Side-chain changes in a minibinder for a Sphingomonas piscis response regulator

The target was a response regulator from Sphingomonas piscis, possibly a single domain of it.

Target sequence: MHALIIEDDWLIADLIQGGLSDLGYTSFDVARNEDEAVSLAEERCPELITADGRLTDGSGVGAVRSICENRQIPVVFITGDQTPIVKIVPDAIIVDKPFRTDDLKEAVGVALTKRITFRRLHGE

Starting binder sequence: QSELERELKELVEKLKKNGTDPDEFWREFWKIVRKNQKKMMKEVRKVGGKERKKAEKKVRKEFKRAIRKAEDEYDYYEYEQRAKRKKALQ

Here is the predicted structure of the unmutated complex.
């Protein structure tokens, strides 16, 4: 199973990878920005995405929207502030920072059974 | 034994002795982790060339191991508390 981890903090990315390994994921891509995330997903379609809502350069929500435009991929958001995410993805599966490995594992379990939708933005 | 591992072990021992509130425990856990991340990455940045990459790998490995160990010890503590409550009700 292959996962894409969208996270620019190496400690958080390592913790996420560890938790996903416990769940049986054996292959990983780690993206530190939106452009890298989109490129890596095009090279190898992930079976799960974990995404920080905020990146130093770009947006995790933006990356997920681009990657999932035509694909139904389970997504877990990992964030210190869920408000911007819920405005765009009202049924988002969210893990609050700081998090425990068990919290991540539980969220992934939910994400594997749930379809998310993107809210249309006014003025588009 | 790294400073990170020692501090997390001390936090777990405090939990076992006093029964610290779970929210307080994880708040302190992350304070310790972030403090050590800042300290150790400062030291890694002082290392040049090829040795920097090796130092980074060592730090990442130490964090992964220390954090997993502390989480496992916490999980075992919670398991024991659940079992004790069951016995007390018999």
């Amino acid at each position: 199973m292959h996962a894409l981890i969208i996270e620019d903090d190496w400690l958080i990315a390592d913790l996420i990878q560890g938790g996903l390994s416990d769940l049986g994921y054996t292959s990983f891509d780690v993206a530190r920005n939106e452009d890298e995330a989109v490129s890596l997903a095009e090279e190898r379609c992930p079976e799960l995405i974990t995404a920080d809502g905020r990146l130093t350069d770009g947006s995790g929500v933006g990356a997920v929207r681009s990657i999932c435009e035509n694909r139904q991929i389970p997504v877990v958001f990992i964030t210190g502030d869920q408000t911007p995410i819920v405005k765009i993805v009202p049924d988002a599966i969210i893990v609050d920072k700081p998090f425990r490995t068990d919290d991540l594992k539980e969220a992934v379990g939910v994400a594997l059974t749930k379809r998310i939708t993107f809210r249309r933005l006014h003025g588009e | 034994q790294s400073e990170l591992e020692r501090e997390l072990k001390e936090l777990v021992e405090k939990l076992k002795k006093n029964g610290t509130d779970p929210d307080e425990f994880w708040r302190e856990f992350w304070k310790i982790v972030r403090k050590n991340q800042k300290k150790m990455m400062k030291e890694v940045r002082k290392v040049g060339g090829k040795e920097r990459k090796k130092a980074e790998k060592k730090v990442r490995k130490e964090f992964k191991r220390a954090i997993r160990k502390a989480e496992d010890e916490y999980d075992y503590y919670e398991y024991e508390q659940r079992a004790k409550r069951k016995k007390a009700l018999q």

All structures and effects described here were predicted by computation and judged at the interface, not measured.

The binder mutant R34K/R60M/I67V/D75P was computed to be strongly unfavorable relative to the parent sequence, the best design so far. It could not be placed reliably on the target. Binder R34, R60 and D75 had formed salt bridges with target D9, D14 and R100, while I67 lay against target L15. Methionine cannot replace such a bridge, and proline may have distorted the third helix.

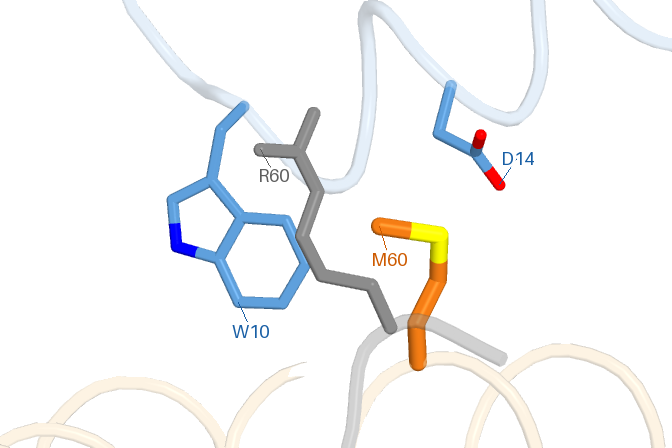
R60M near target W10 and D14, with the old side chain gray, the new one orange and target residues blue. The close-ups each come from a single predicted structure, whose polar contacts are dashed; a bond that most other predictions lack is treated as absent in the text.

Q37K/F63L was far less likely to bind, by the model, and gave no dependable complex. Binder Q37 and F63 had both rested against target W10 and L11, with Q37 also hydrogen-bonding to target D9. Altering both probably spoiled the fit around this hydrophobic pair.

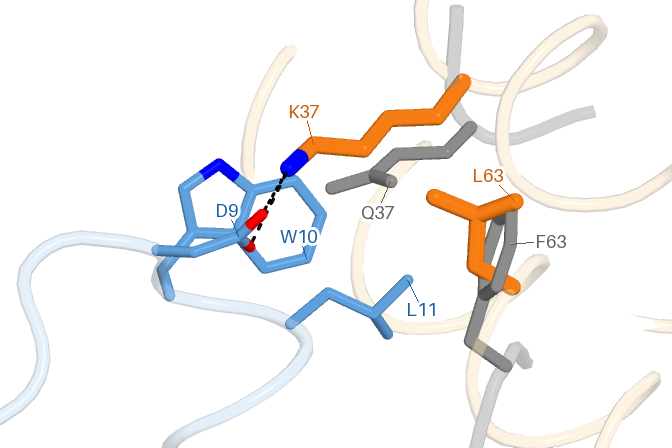
Q37K/F63L beside target D9, W10 and L11.

R34E/R60K/Y74G/D75E was also computed to be very unfavorable, with its position unresolved. Glutamate put a negative charge where binder R34 had paired with target D9. Glycine, a poor helix former, replaced a tyrosine that grazed target R100, and the other changes kept their charges but altered their reach.

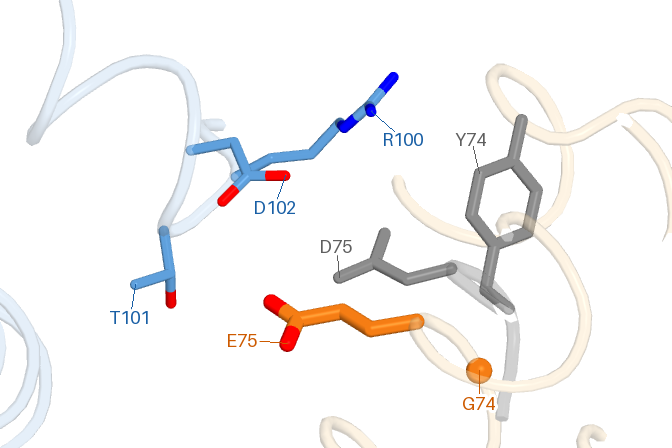
D75E and Y74G near target R100, T101 and D102.

L4I/Y74R was computed to be favorable and became the parent sequence. Position 4 made no stable target contact, and R74 only brushed target D102. Elsewhere, binder D23 gained a salt bridge to target R100, W26 reached target T101 and F29 met target L15. Binder E71 lost a backbone hydrogen bond to T101, but D75 no longer sat near the like-charged D102. The benefit may therefore have been indirect.

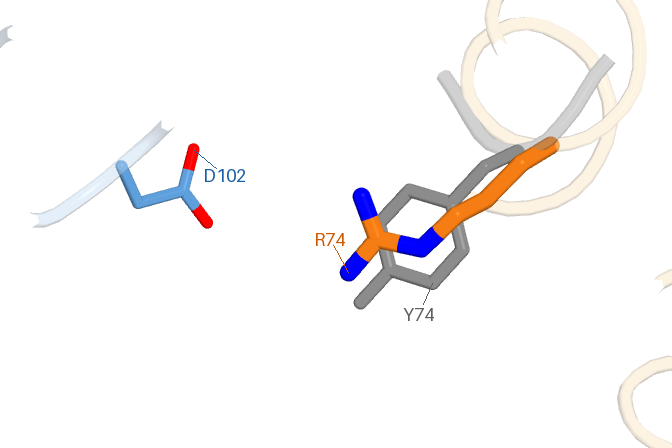
Y74R near target D102, with the old binder overlaid on the new pose.

By the model, Q37K/I67V was much less likely to bind. Binder K37 formed a salt bridge with target D9, but R34 lost its own, along with its contact with target I12. The shorter V67 scarcely reached target L15, and binder V59 left target W10. The new ion pair apparently just displaced an old one while packing loosened.

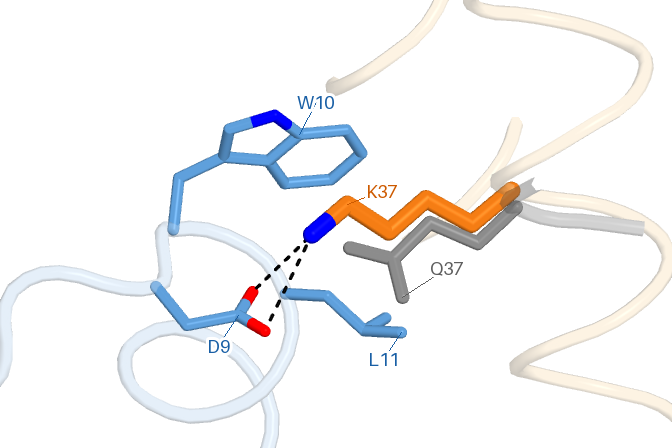
Q37K beside target D9, W10 and L11.

W26I/E56F was computed to be unfavorable. In the binder's second helix, I26 lay along target P98, F99 and R100, where tryptophan had covered R100 and T101, and in the third, F56 settled against target W10. However, binder D23 lost its bridge to R100, F29 left target L15, and R74 approached the like-charged R100. These losses may have outweighed the new packing.

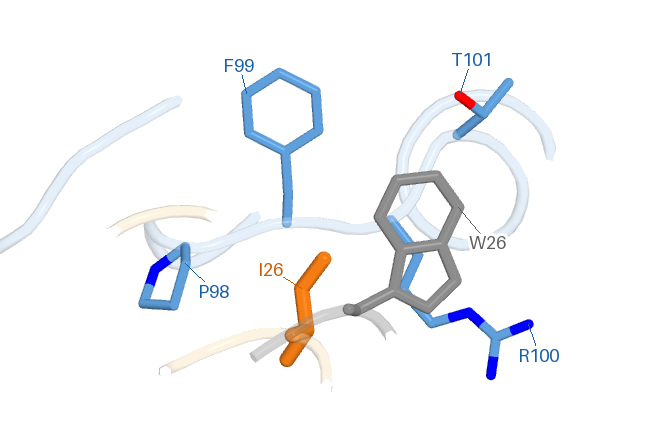
W26I against target P98, F99, R100 and T101.

For F29M/Q37S, the computed effect was strongly unfavorable, and no reliable arrangement emerged. Binder F29 had contacted target L15. Serine was probably too short to reproduce both the hydrogen bond of Q37 to target D9 and its packing against W10 and L11.

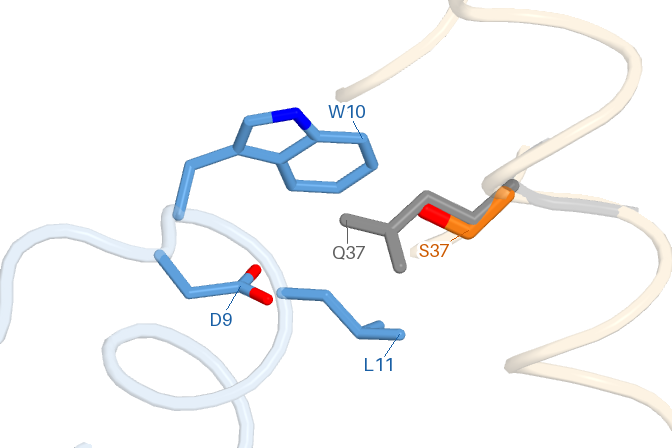
Q37S overlaid on the parent's pose, near target D9, W10 and L11.

D23M/F63Y was far less likely to bind, by the model, which could not settle on a placement. Methionine removed the charge that paired with target R100. Tyrosine added a hydroxyl to the ring facing target W10 and L11, where a polar group may have been costly to bury.

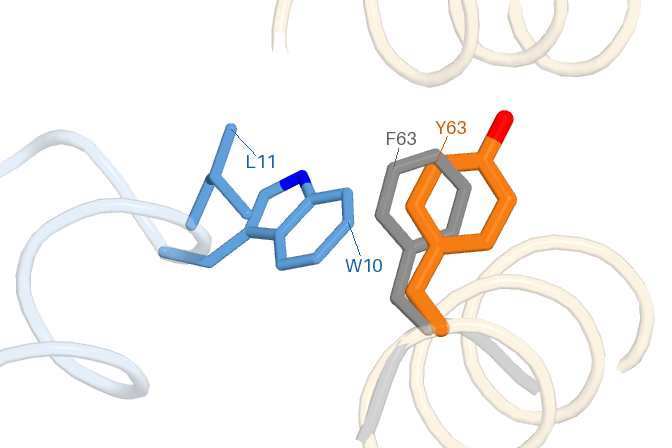
F63Y overlaid on the parent's pose, near target W10 and L11.

W30Y/V33I proved markedly unfavorable in the computation. Binder W30 had spanned target I12, L15, P98 and F99 and hydrogen-bonded to the F99 backbone, whereas tyrosine kept only I12 and P98. I33 reached target L15 as well as L11, but this apparently could not compensate for losing the broad indole ring.

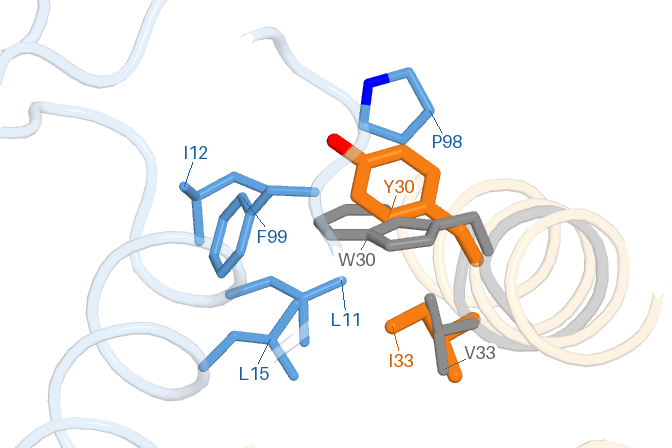
W30Y/V33I among target L11, I12, L15, P98 and F99.

V33L/R34S/F63A/I67L was computed to be highly unfavorable and yielded no trustworthy complex. The four original side chains had together covered target W10, L11, I12 and L15. Serine and alanine plausibly left gaps over this hydrophobic surface, and serine also gave up the salt bridge to target D9.

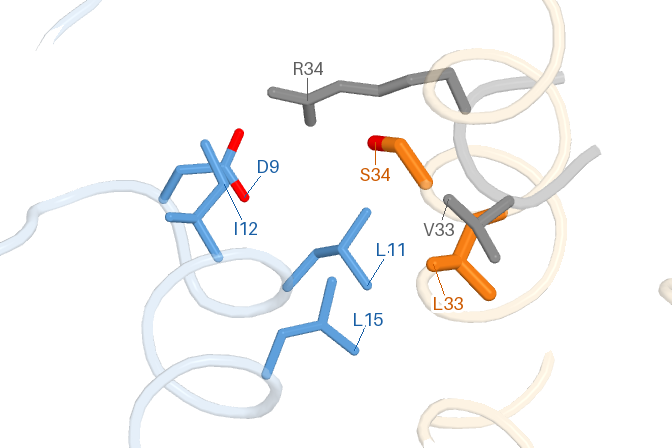
R34S and V33L near target D9, L11, I12 and L15.

The model made D23L/F29K/R60S/R74Q much less likely to bind and left its position uncertain. The changes removed the partners of target R100 and D14 and put a charge where F29 had met target L15. Serine also lacked the long chain that R60 had laid against target W10.

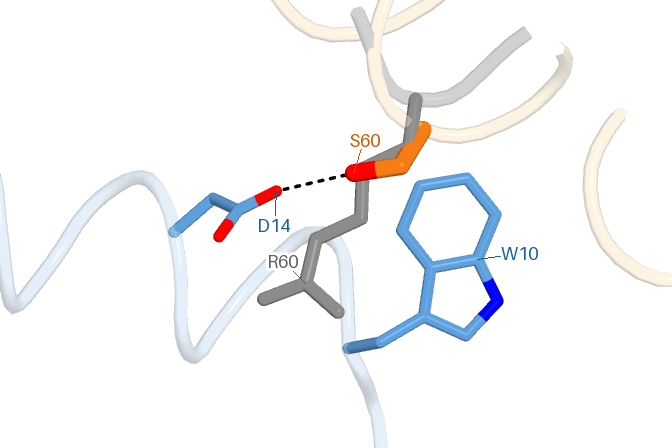
R60S near target W10 and D14.

Q37Y/R60K was computed to be strongly unfavorable, again without a dependable placement. Both positions had flanked target W10. Tyrosine may have been too bulky for the glutamine's site, and lysine, although still positive, lacked the flat guanidinium group that had paired with target D14.

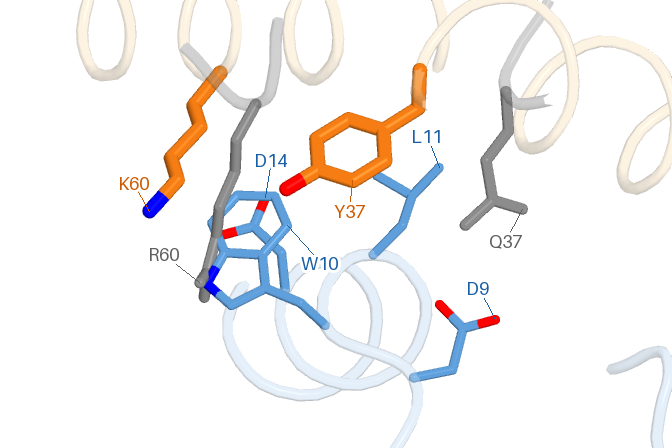
Q37Y/R60K around target D9, W10, L11 and D14.

W26I/K35R/D75N/R85K was far less likely to bind, by the model. Positions 35 and 85 made no lasting target contact, and I26 again lay along target P98 to R100. Target R100 gained a hydrogen bond from binder N75 and a bridge to E78, but lost D23 and drew near the positive R74. Binder F29 left target L15. These mixed shifts did not explain so large a penalty.

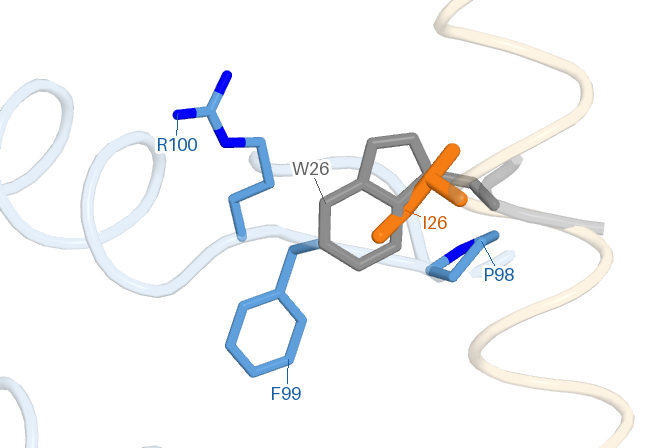
W26I near target P98, F99 and R100, with the old binder overlaid on the new pose.

W26I/R27K/V33A/R34F was computed to be favorable and became the parent sequence. Binder F34 exchanged the salt bridge to target D9 for packing against both L11 and I12, while the smaller A33 withdrew from L11, perhaps making room. I26 followed the target's P98 to R100 loop, K27 grazed P98, and W30 added target K97. The contacts of binder D23 and F29 were lost. Since W26I had also appeared in unfavorable mutants, the gain may have come from the aromatic ring at 34, though no mutant isolated it.

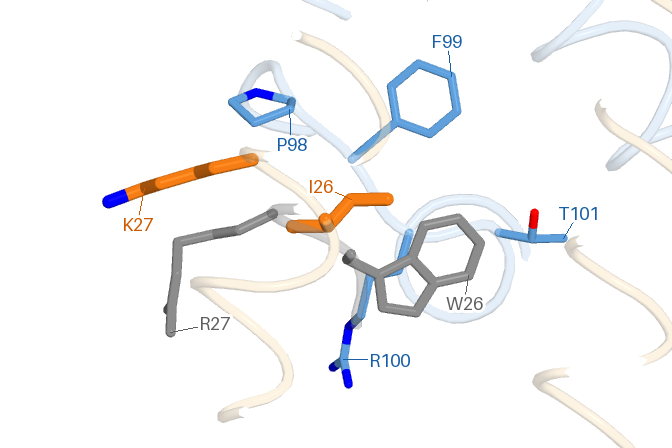
W26I and R27K near target P98, F99, R100 and T101.

The computed effect of I67V/R68E was very unfavorable, and the binder's position became uncertain. Valine shortened the side chain resting on target L15, while glutamate turned a salt bridge with target D22 into a probable repulsion.

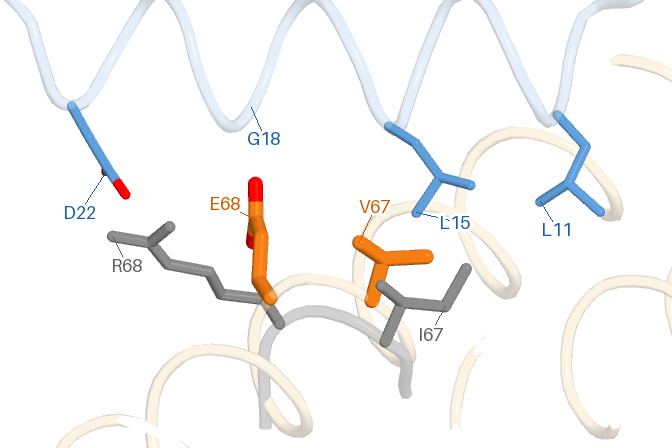
I67V/R68E overlaid on the parent's pose, near target L11, L15, G18 and D22.

K27F/E56F was more likely to bind, by the model, and was carried forward. Binder F27 lay against target P98 and F56 against target W10, both replacing charged residues that had hardly made contact. Aromatic rings suit the faces of proline and tryptophan. Binder D23 regained its bridge to target R100, although W30 lost its hydrogen bond to target F99. E56F had earlier been part of an unfavorable pair, so its value may depend on context.

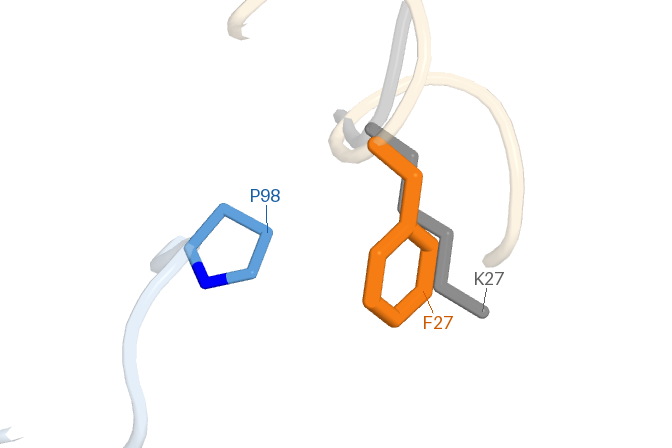
K27F against target P98.

E51K/I67V was computed to be unfavorable. Position 51 stayed clear of the target, and V67 still touched target L15. Binder W30 recovered its hydrogen bond, and A33 and K64 gained contacts, but F27 left target P98 and D75 lost its bridge to target R100. The smaller valine may have subtly shifted the binder.

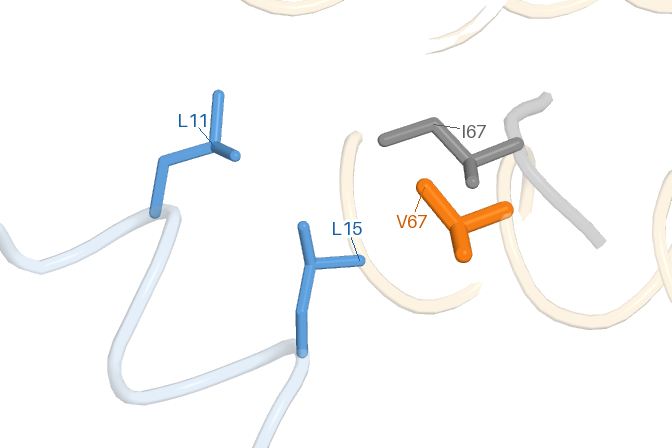
I67V near target L11 and L15.

The best design overall carried L4I/W26I/K27F/V33A/R34F/E56F/Y74R, with F27 replacing the starting arginine by way of lysine. It was far more likely to bind than the starting design, by the model, and its interface was predicted with confidence.

Final binder sequence: QSEIERELKELVEKLKKNGTDPDEFIFEFWKIAFKNQKKMMKEVRKVGGKERKKAFKKVRKEFKRAIRKAEDERDYYEYEQRAKRKKALQ

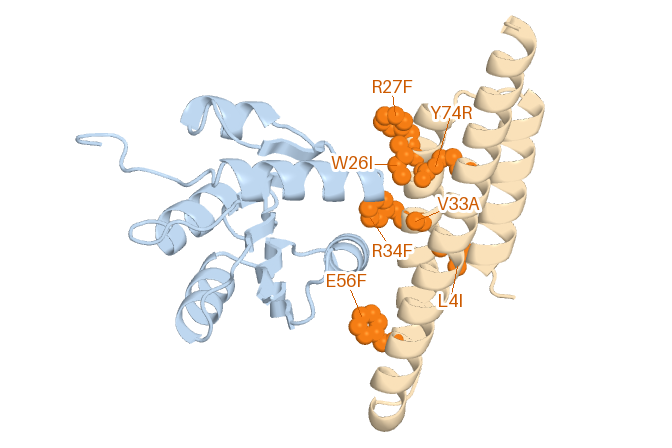
The final complex, with the target pale blue, the binder pale orange and side chains that differ from the start as orange spheres.

The predictions favored broad hydrophobic coverage of target W10, L11, I12 and L15 and of the loop around target P98. Binder M41, F56, V59 and F63 surrounded W10, F34 covered L11 and I12, and I67 met L15. I26 and F27 lined the loop, and the large W30 spanned both patches. At the polar margins, the model favored binder Q37 for target D9, R60 for target D14, and the acids D23, D75 and E78 for target R100.

Because changes always came in groups, individual preferences remain inferences. Every mutant that replaced binder W30, Q37, R60, F63, I67 or D75 was computed to be unfavorable, even with conservative substitutions. The predictions also argued against enlarging position 33, reversing charges opposite target acids, and putting proline or glycine in the third helix. The salt bridge from position 34 was dispensable when an aromatic ring took its place, suggesting that close nonpolar fit mattered more there than charge.